The target is a peptidase A2 domain-containing protein from Cytophagales: MAQKESVIVPMHSIHPKPIVKATLNGKTAYFLLDTGSDINIVNSLGAGEYDFALHKVNYSNRGSIATVNGIERDFSHAYNIHMMIGGKPIHCGFVSMDISSIIKSIRKKTGISIAGIIGSDTMKSYHFIIDYENEVIAMKLEK

The starting design is a 74-residue minibinder: MDKIDVGIYKYEDDENKVAVPALVEDKGKRQRFLLNVNIKTMKILDIDPLRDKSIELNDKDFKRILKLVKKKLQ

Predicted starting complex, target first:
Amino acid sequence: MAQKESVIVPMHSIHPKPIVKATLNGKTAYFLLDTGSDINIVNSLGAGEYDFALHKVNYSNRGSIATVNGIERDFSHAYNIHMMIGGKPIHCGFVSMDISSIIKSIRKKTGISIAGIIGSDTMKSYHFIIDYENEVIAMKLEK
Amino acid sequence: MDKIDVGIYKYEDDENKVAVPALVEDKGKRQRFLLNVNIKTMKILDIDPLRDKSIELNDKDFKRILKLVKKKLQ
Repeated sequence: MAQKESVIVPMHSIHPKPIVKATLNGKTAYFLLDTGSDINIVNSLGAGEYDFALHKVNYSNRGSIATVNGIERDFSHAYNIHMMIGGKPIHCGFVSMDISSIIKSIRKKTGISIAGIIGSDTMKSYHFIIDYENEVIAMKLEK
Repeated sequence: MDKIDVGIYKYEDDENKVAVPALVEDKGKRQRFLLNVNIKTMKILDIDPLRDKSIELNDKDFKRILKLVKKKLQ
């Protein structure tokens, strides 16, 4: 019988966008929440640090995605990534690309080096509540 | 501890548990904590400080936090 679990974690930063603490494959990783992105993105240069694999996607006549960097036609899928937030597994996929400029900008403003970005598809699936008043992120896990 | 403000966040899967985001100010320093509290026993279950802890809380501070939590639950 499926039951919903509540997960409530702090925002580790609120500007320019919320940052939450997670783990990727057991290693601490920070993620920016971005409702302007449909998909999750993980920094391709982090594959060695977080021990995940990349598979380049090559679309000959089709294939672009809208990201924080605009439209991208040359990107990778990240495999063997296991993300946890608040000690609970978040089952989601990641596109991988070099987001070093975003990471540098965020680190300058917050002191936090993010590993990636969580997009709206995952936030919808886990029923995210972004609570700026209390500076927390609440989510619900089914099953 | 000079100032404290708390919020209340309920768990759908545990009616006796609340998450308590707390903003603490002490001697010009500000620190956020996220506490989990059992509201039947009024015991603190755990405290999750942000990355760097700059303010140390003592027993009087925790009692003050719990008093505010109890007040907000009324």

The site spans the target's N-terminal stretch, including I8, V9 and P10, and a region running from D131 to K140. At the start, binder Y9, Y11 and A19 gather around target I8, binder L34 rests on target V9, P10 and V136, and binder R32 pairs with target E135. All structures and outcomes here are computed, and none has been checked by experiment.

Q: Is L34N predicted to reduce binding to the target?

A: Yes, it reduces it. Binder L34, on strand 4, covers target V9, P10 and V136, and with asparagine the binder has no reliable modelled placement. A polar amide probably suits this hydrophobic patch poorly.

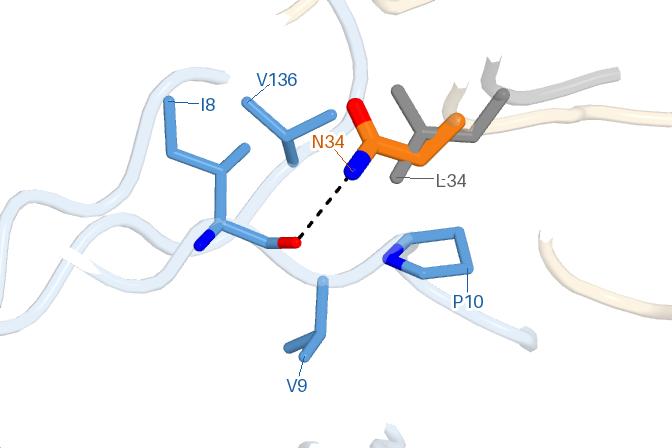
L34N beside target I8, V9, P10 and V136, with the old side chain gray, the new one orange and target residues blue. In every panel, a dashed line is a polar contact in that particular model; the description keeps to bonds found in a majority of the models.

Q: Is the D13E, L34E variant expected to keep, gain or lose binding?

A: It likely loses binding. Binder loop residue D13 touches target E5 and hydrogen-bonds to the S6 backbone, while the variant's docking is uncertain. A charge on the hydrophobic patch under binder position 34 is a plausible cause, though D13E may contribute.

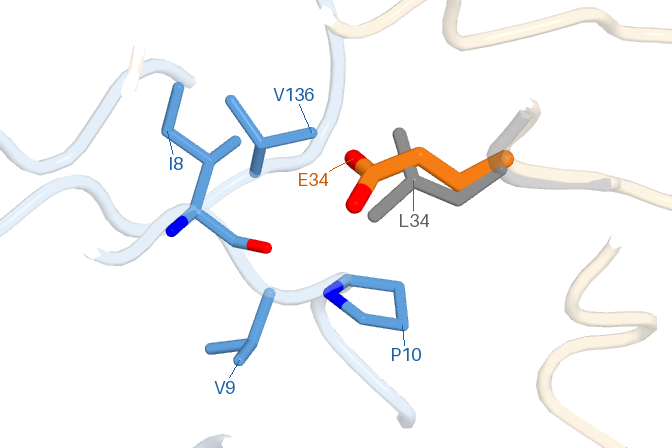
L34E laid onto the earlier pose, near target I8, V9, P10 and V136.

Q: What happens to predicted binding with K10A?

A: It goes up, and this variant becomes the current lead. Binder K10, on strand 2, only grazes target I8. Alanine lies against target K4 and pairs backbone to backbone with target Q3 and E5, while binder E12 gives up its bond to target S6. Removing a long, positive side chain may let the target's N-terminus settle alongside the strand.

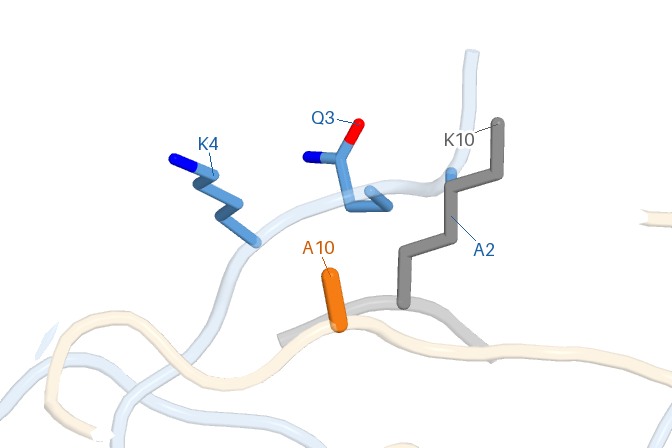
K10A with target A2, Q3 and K4.

Q: Which is modelled to bind more tightly, the R32H, L34M variant or the current lead?

A: The lead, by far. On binder strand 4, R32 forms a salt bridge with target E135 and hydrogen-bonds to the E133 backbone, while L34 contacts target I8 and V9. The variant finds no convincing placement. Histidine is shorter and mostly neutral, and methionine more flexible than leucine, so either could be responsible.

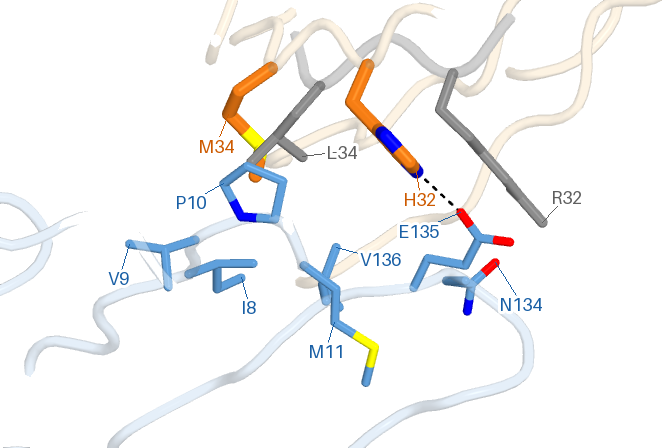
R32H and L34M near target I8 to M11 and N134 to V136.

Q: Does Y11W with A19D impair predicted binding?

A: Yes, severely. Binder Y11 and A19, on strands 2 and 3, both lean on target I8, and the variant cannot be placed with confidence. Extra bulk, a carboxylate beside that hydrophobic residue, or both may be the cause.

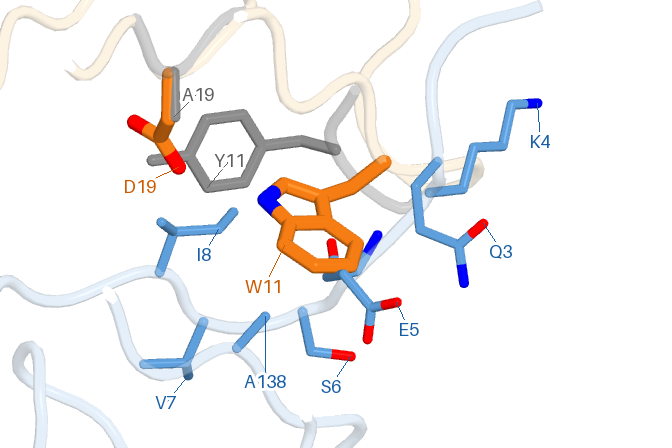
Y11W and A19D laid onto the earlier pose, near target Q3 to I8 and A138.

Q: Where does the D48E, L50N variant stand against the current lead in predicted binding?

A: Ahead, so both substitutions carry forward. On binder strand 5, D48 hardly reaches target P10, whereas the longer glutamate rests on it and hydrogen-bonds to target H12. Binder loop residue L50 has no consistent partner in the previous lead, while N50 makes a backbone hydrogen bond with target H12. This edge seems to suit polar groups, but the credit cannot be divided.

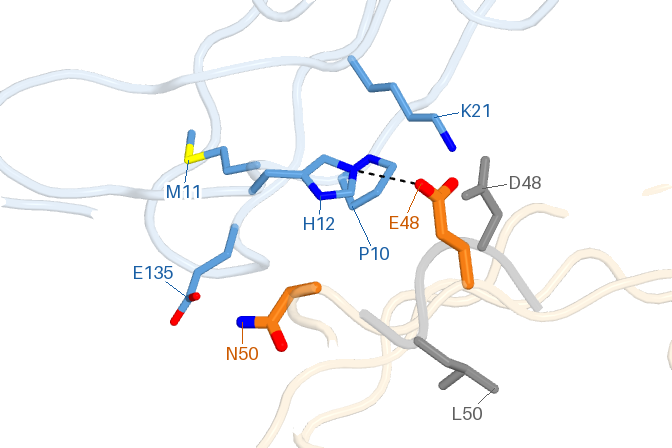
D48E and L50N, with the old binder laid onto the new pose, near target P10, M11, H12, K21 and E135.

Q: Is R32Y expected to reduce binding?

A: Yes, sharply. Binder R32 engages target E133, N134 and E135, and with tyrosine no dependable complex emerges. A neutral ring cannot supply the salt bridge to E135, which may explain the loss.

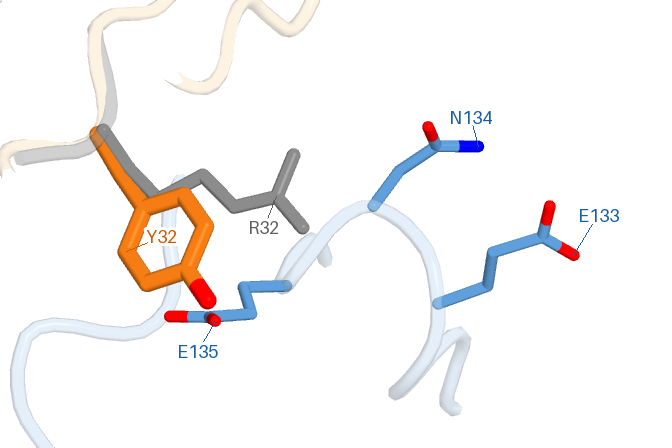
R32Y laid onto the earlier pose, near target E133, N134 and E135.

Q: Is the Y11W, E48S variant expected to keep, gain or lose binding?

A: It likely loses a great deal, and its placement is uncertain. Binder Y11 contacts target S6 and I8, and binder E48 reaches target P10 and H12. Tryptophan may crowd its spot and serine may fall short, but neither is tried alone.

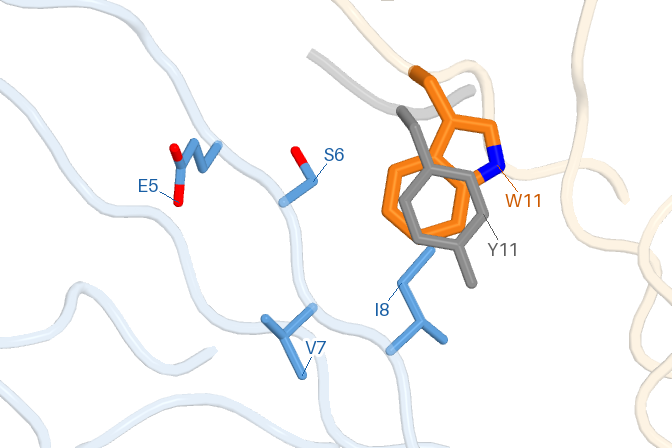
Y11W beside target E5, S6, V7 and I8.

Q: What happens to predicted binding with R32K?

A: It drops steeply, leaving no trustworthy docking. Lysine keeps the positive charge, so charge alone appears insufficient. Arginine's longer reach and broad guanidinium group probably let it engage the target's E135 side chain and E133 backbone together.

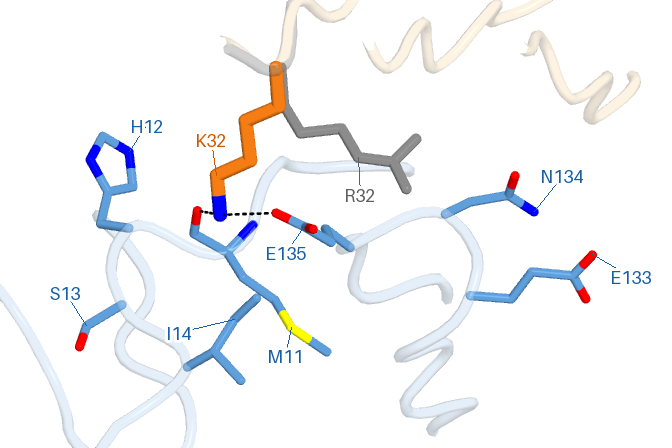
R32K with target M11 to I14 and E133 to E135.

Q: Which is modelled to bind more tightly, the A10P, E12A variant or the current lead?

A: The lead, by a wide margin. Binder A10 pairs with the backbone of target Q3 and E5, and binder loop residue E12 with that of target E5. In the variant, proline merely brushes target S6 and I8, and the new alanine bonds to target S6 instead. Proline lacks the amide hydrogen used in strand pairing, though E12A may also matter.

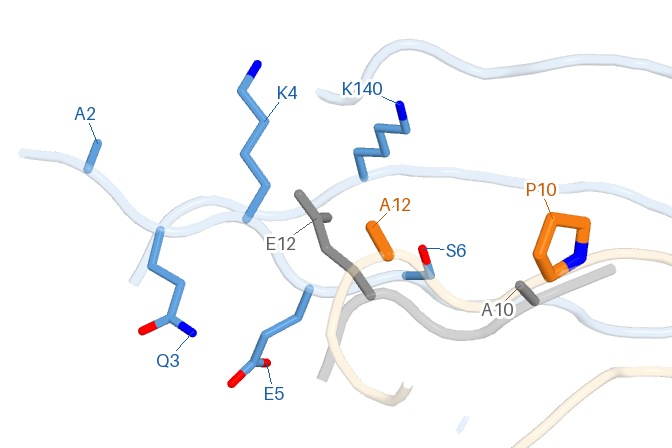
A10P and E12A near target A2 to S6 and K140.

Q: Does E12W impair predicted binding?

A: Yes, heavily. Tryptophan lies against target K140 and makes a backbone hydrogen bond to target S6, replacing glutamate's pairing with target E5. Binder Y9 loses target Q3 and E5, and binder D13 sits close to the like-charged E5. The substitution seems to unsettle the target's N-terminal stretch.

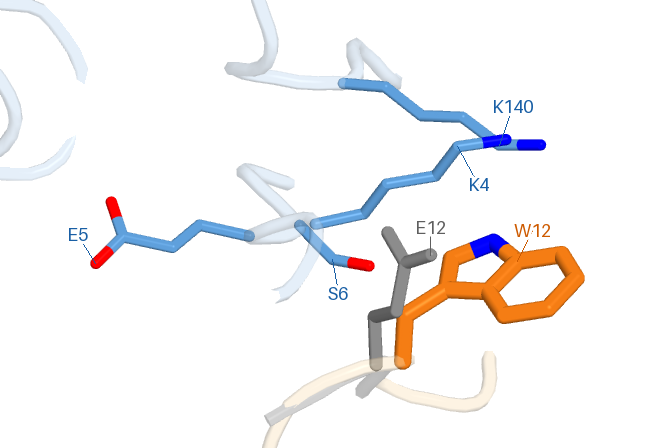
E12W with target K4, E5, S6 and K140.

Q: Where does E12D stand against the current lead in predicted binding?

A: Far behind, with no reliable placement. Aspartate keeps the charge, and the backbone pairing with target E5 should in principle remain possible, so the contacts do not explain this well. Glutamate's length or backbone preferences may matter.

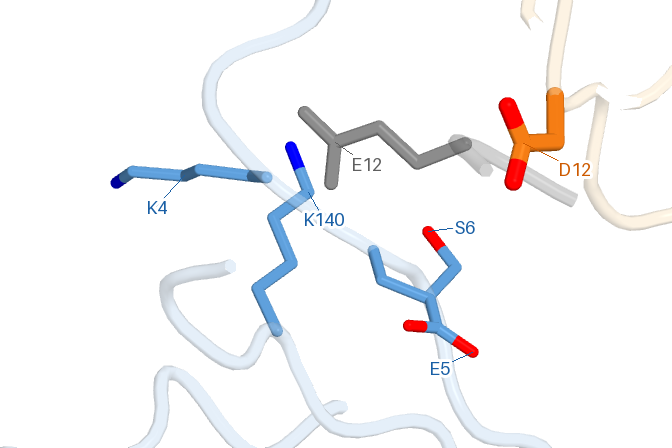
E12D with target K4, E5, S6 and K140.

Q: Is R51G predicted to reduce binding?

A: No, it increases it, and this variant becomes the current lead. Binder loop residue R51 has no lasting target contact, and glycine only skims target M11 and H12. Neighbouring binder N50, however, trades its bond to target H12 for contact with P10 and hydrogen bonds to the M11 and E135 backbones. Glycine's flexibility probably lets the loop settle closer.

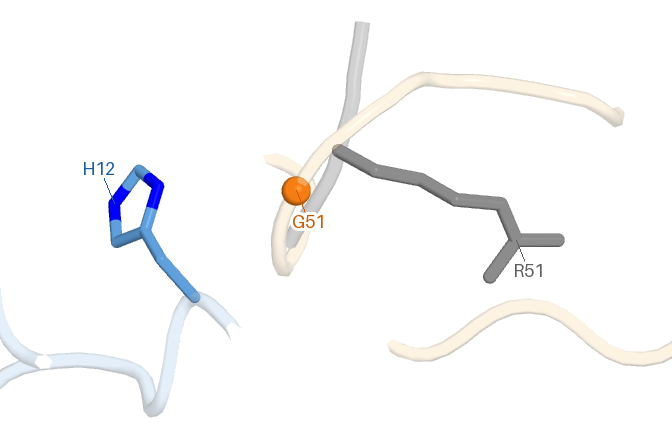
R51G near target H12.

Q: Is the K53V, S54K variant expected to keep, gain or lose binding?

A: It likely keeps it, and the lead stays. Neither binder loop position holds on to the target, before or after. Elsewhere, binder Y11 gains contact with target S6 and binder D13 loses a salt bridge with target K88, with little net effect.

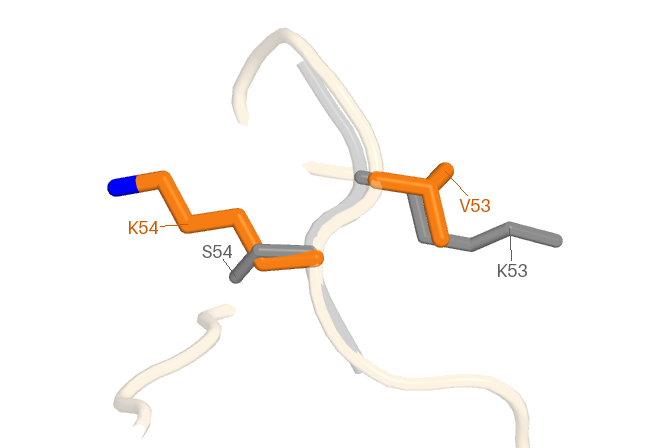
K53V and S54K, with no target residue close enough to draw.

Q: What happens to predicted binding with G7S?

A: It stays about the same, so the substitution is not kept. Binder loop residue G7 just grazes target N134, and serine hydrogen-bonds to it. Meanwhile binder E12 loses close contact with target K4 and E5, which may offset the gain.

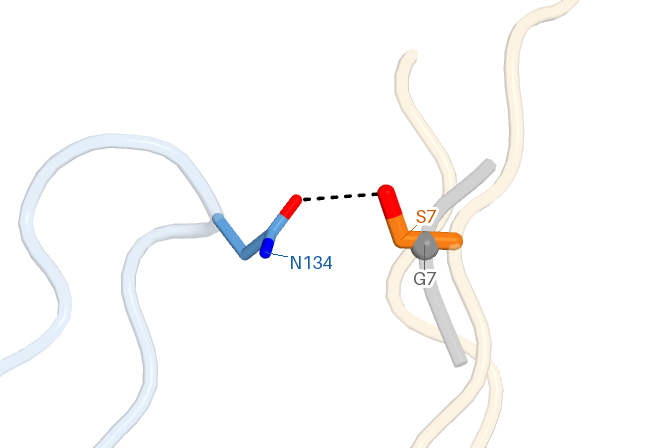
G7S beside target N134.

Q: Which is modelled to bind more tightly, the F62K variant or the current lead?

A: The lead does. Position 62, in the binder's helix, makes no persistent target contact with either residue. Yet binder Y9 loses target Q3 and E5, and binder A10 loses its backbone pairing with target Q3. Phenylalanine may support the fold that presents strand 2.

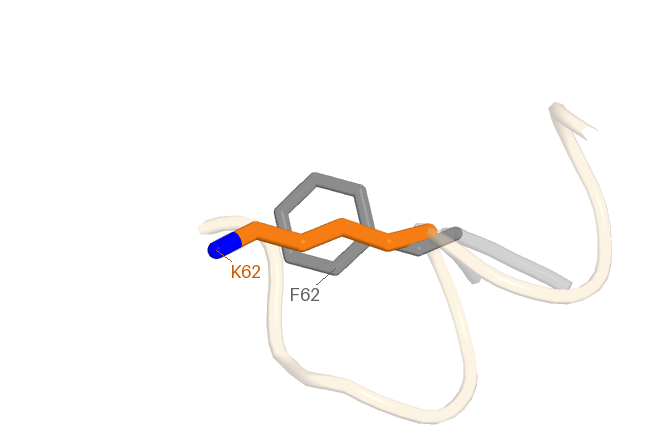
F62K, with no target residue close enough to draw.

Q: Does E12Y with R32T impair predicted binding?

A: Yes, greatly, and the variant docks without confidence. In this lead, binder E12 contacts target K4 and E5 and forms a salt bridge with K140, while binder R32 forms one with target E135. Both charges disappear, and either loss could be responsible.

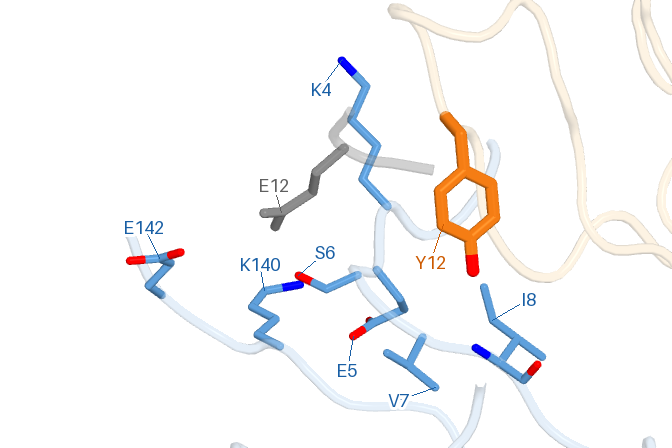
E12Y laid onto the earlier pose, near target K4 to I8, K140 and E142.

The best design combines K10A, D48E, L50N and R51G. It has a confidently modelled interface and is predicted to bind far better than the start: MDKIDVGIYAYEDDENKVAVPALVEDKGKRQRFLLNVNIKTMKILDIEPNGDKSIELNDKDFKRILKLVKKKLQ

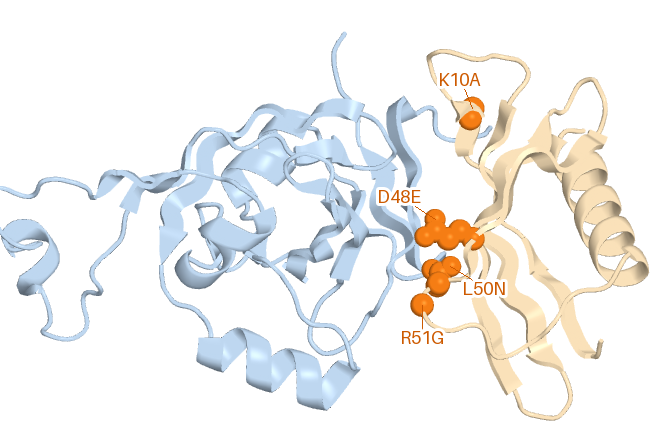
The final complex, with the target pale blue, the binder pale orange and side chains that differ from the start as orange spheres.

The predictions favor a binder strand that pairs with the backbone of target Q3 and E5, with a small alanine at binder position 10 and glutamate at 12. They favor nonpolar cover for target I8, V9 and P10, supplied by binder Y9, Y11, A19 and L34, and specifically arginine at binder position 32 for target E133 to E135. Near target P10 to H12, the favored combination is binder E48 and N50, followed by a flexible G51.

The predictions disfavor polar residues at binder position 34, even conservative swaps at 12 or 32, and lysine in place of binder F62. Proline at binder position 10, tryptophan at 11 and aspartate at 19 also look risky, although each appears only alongside another substitution.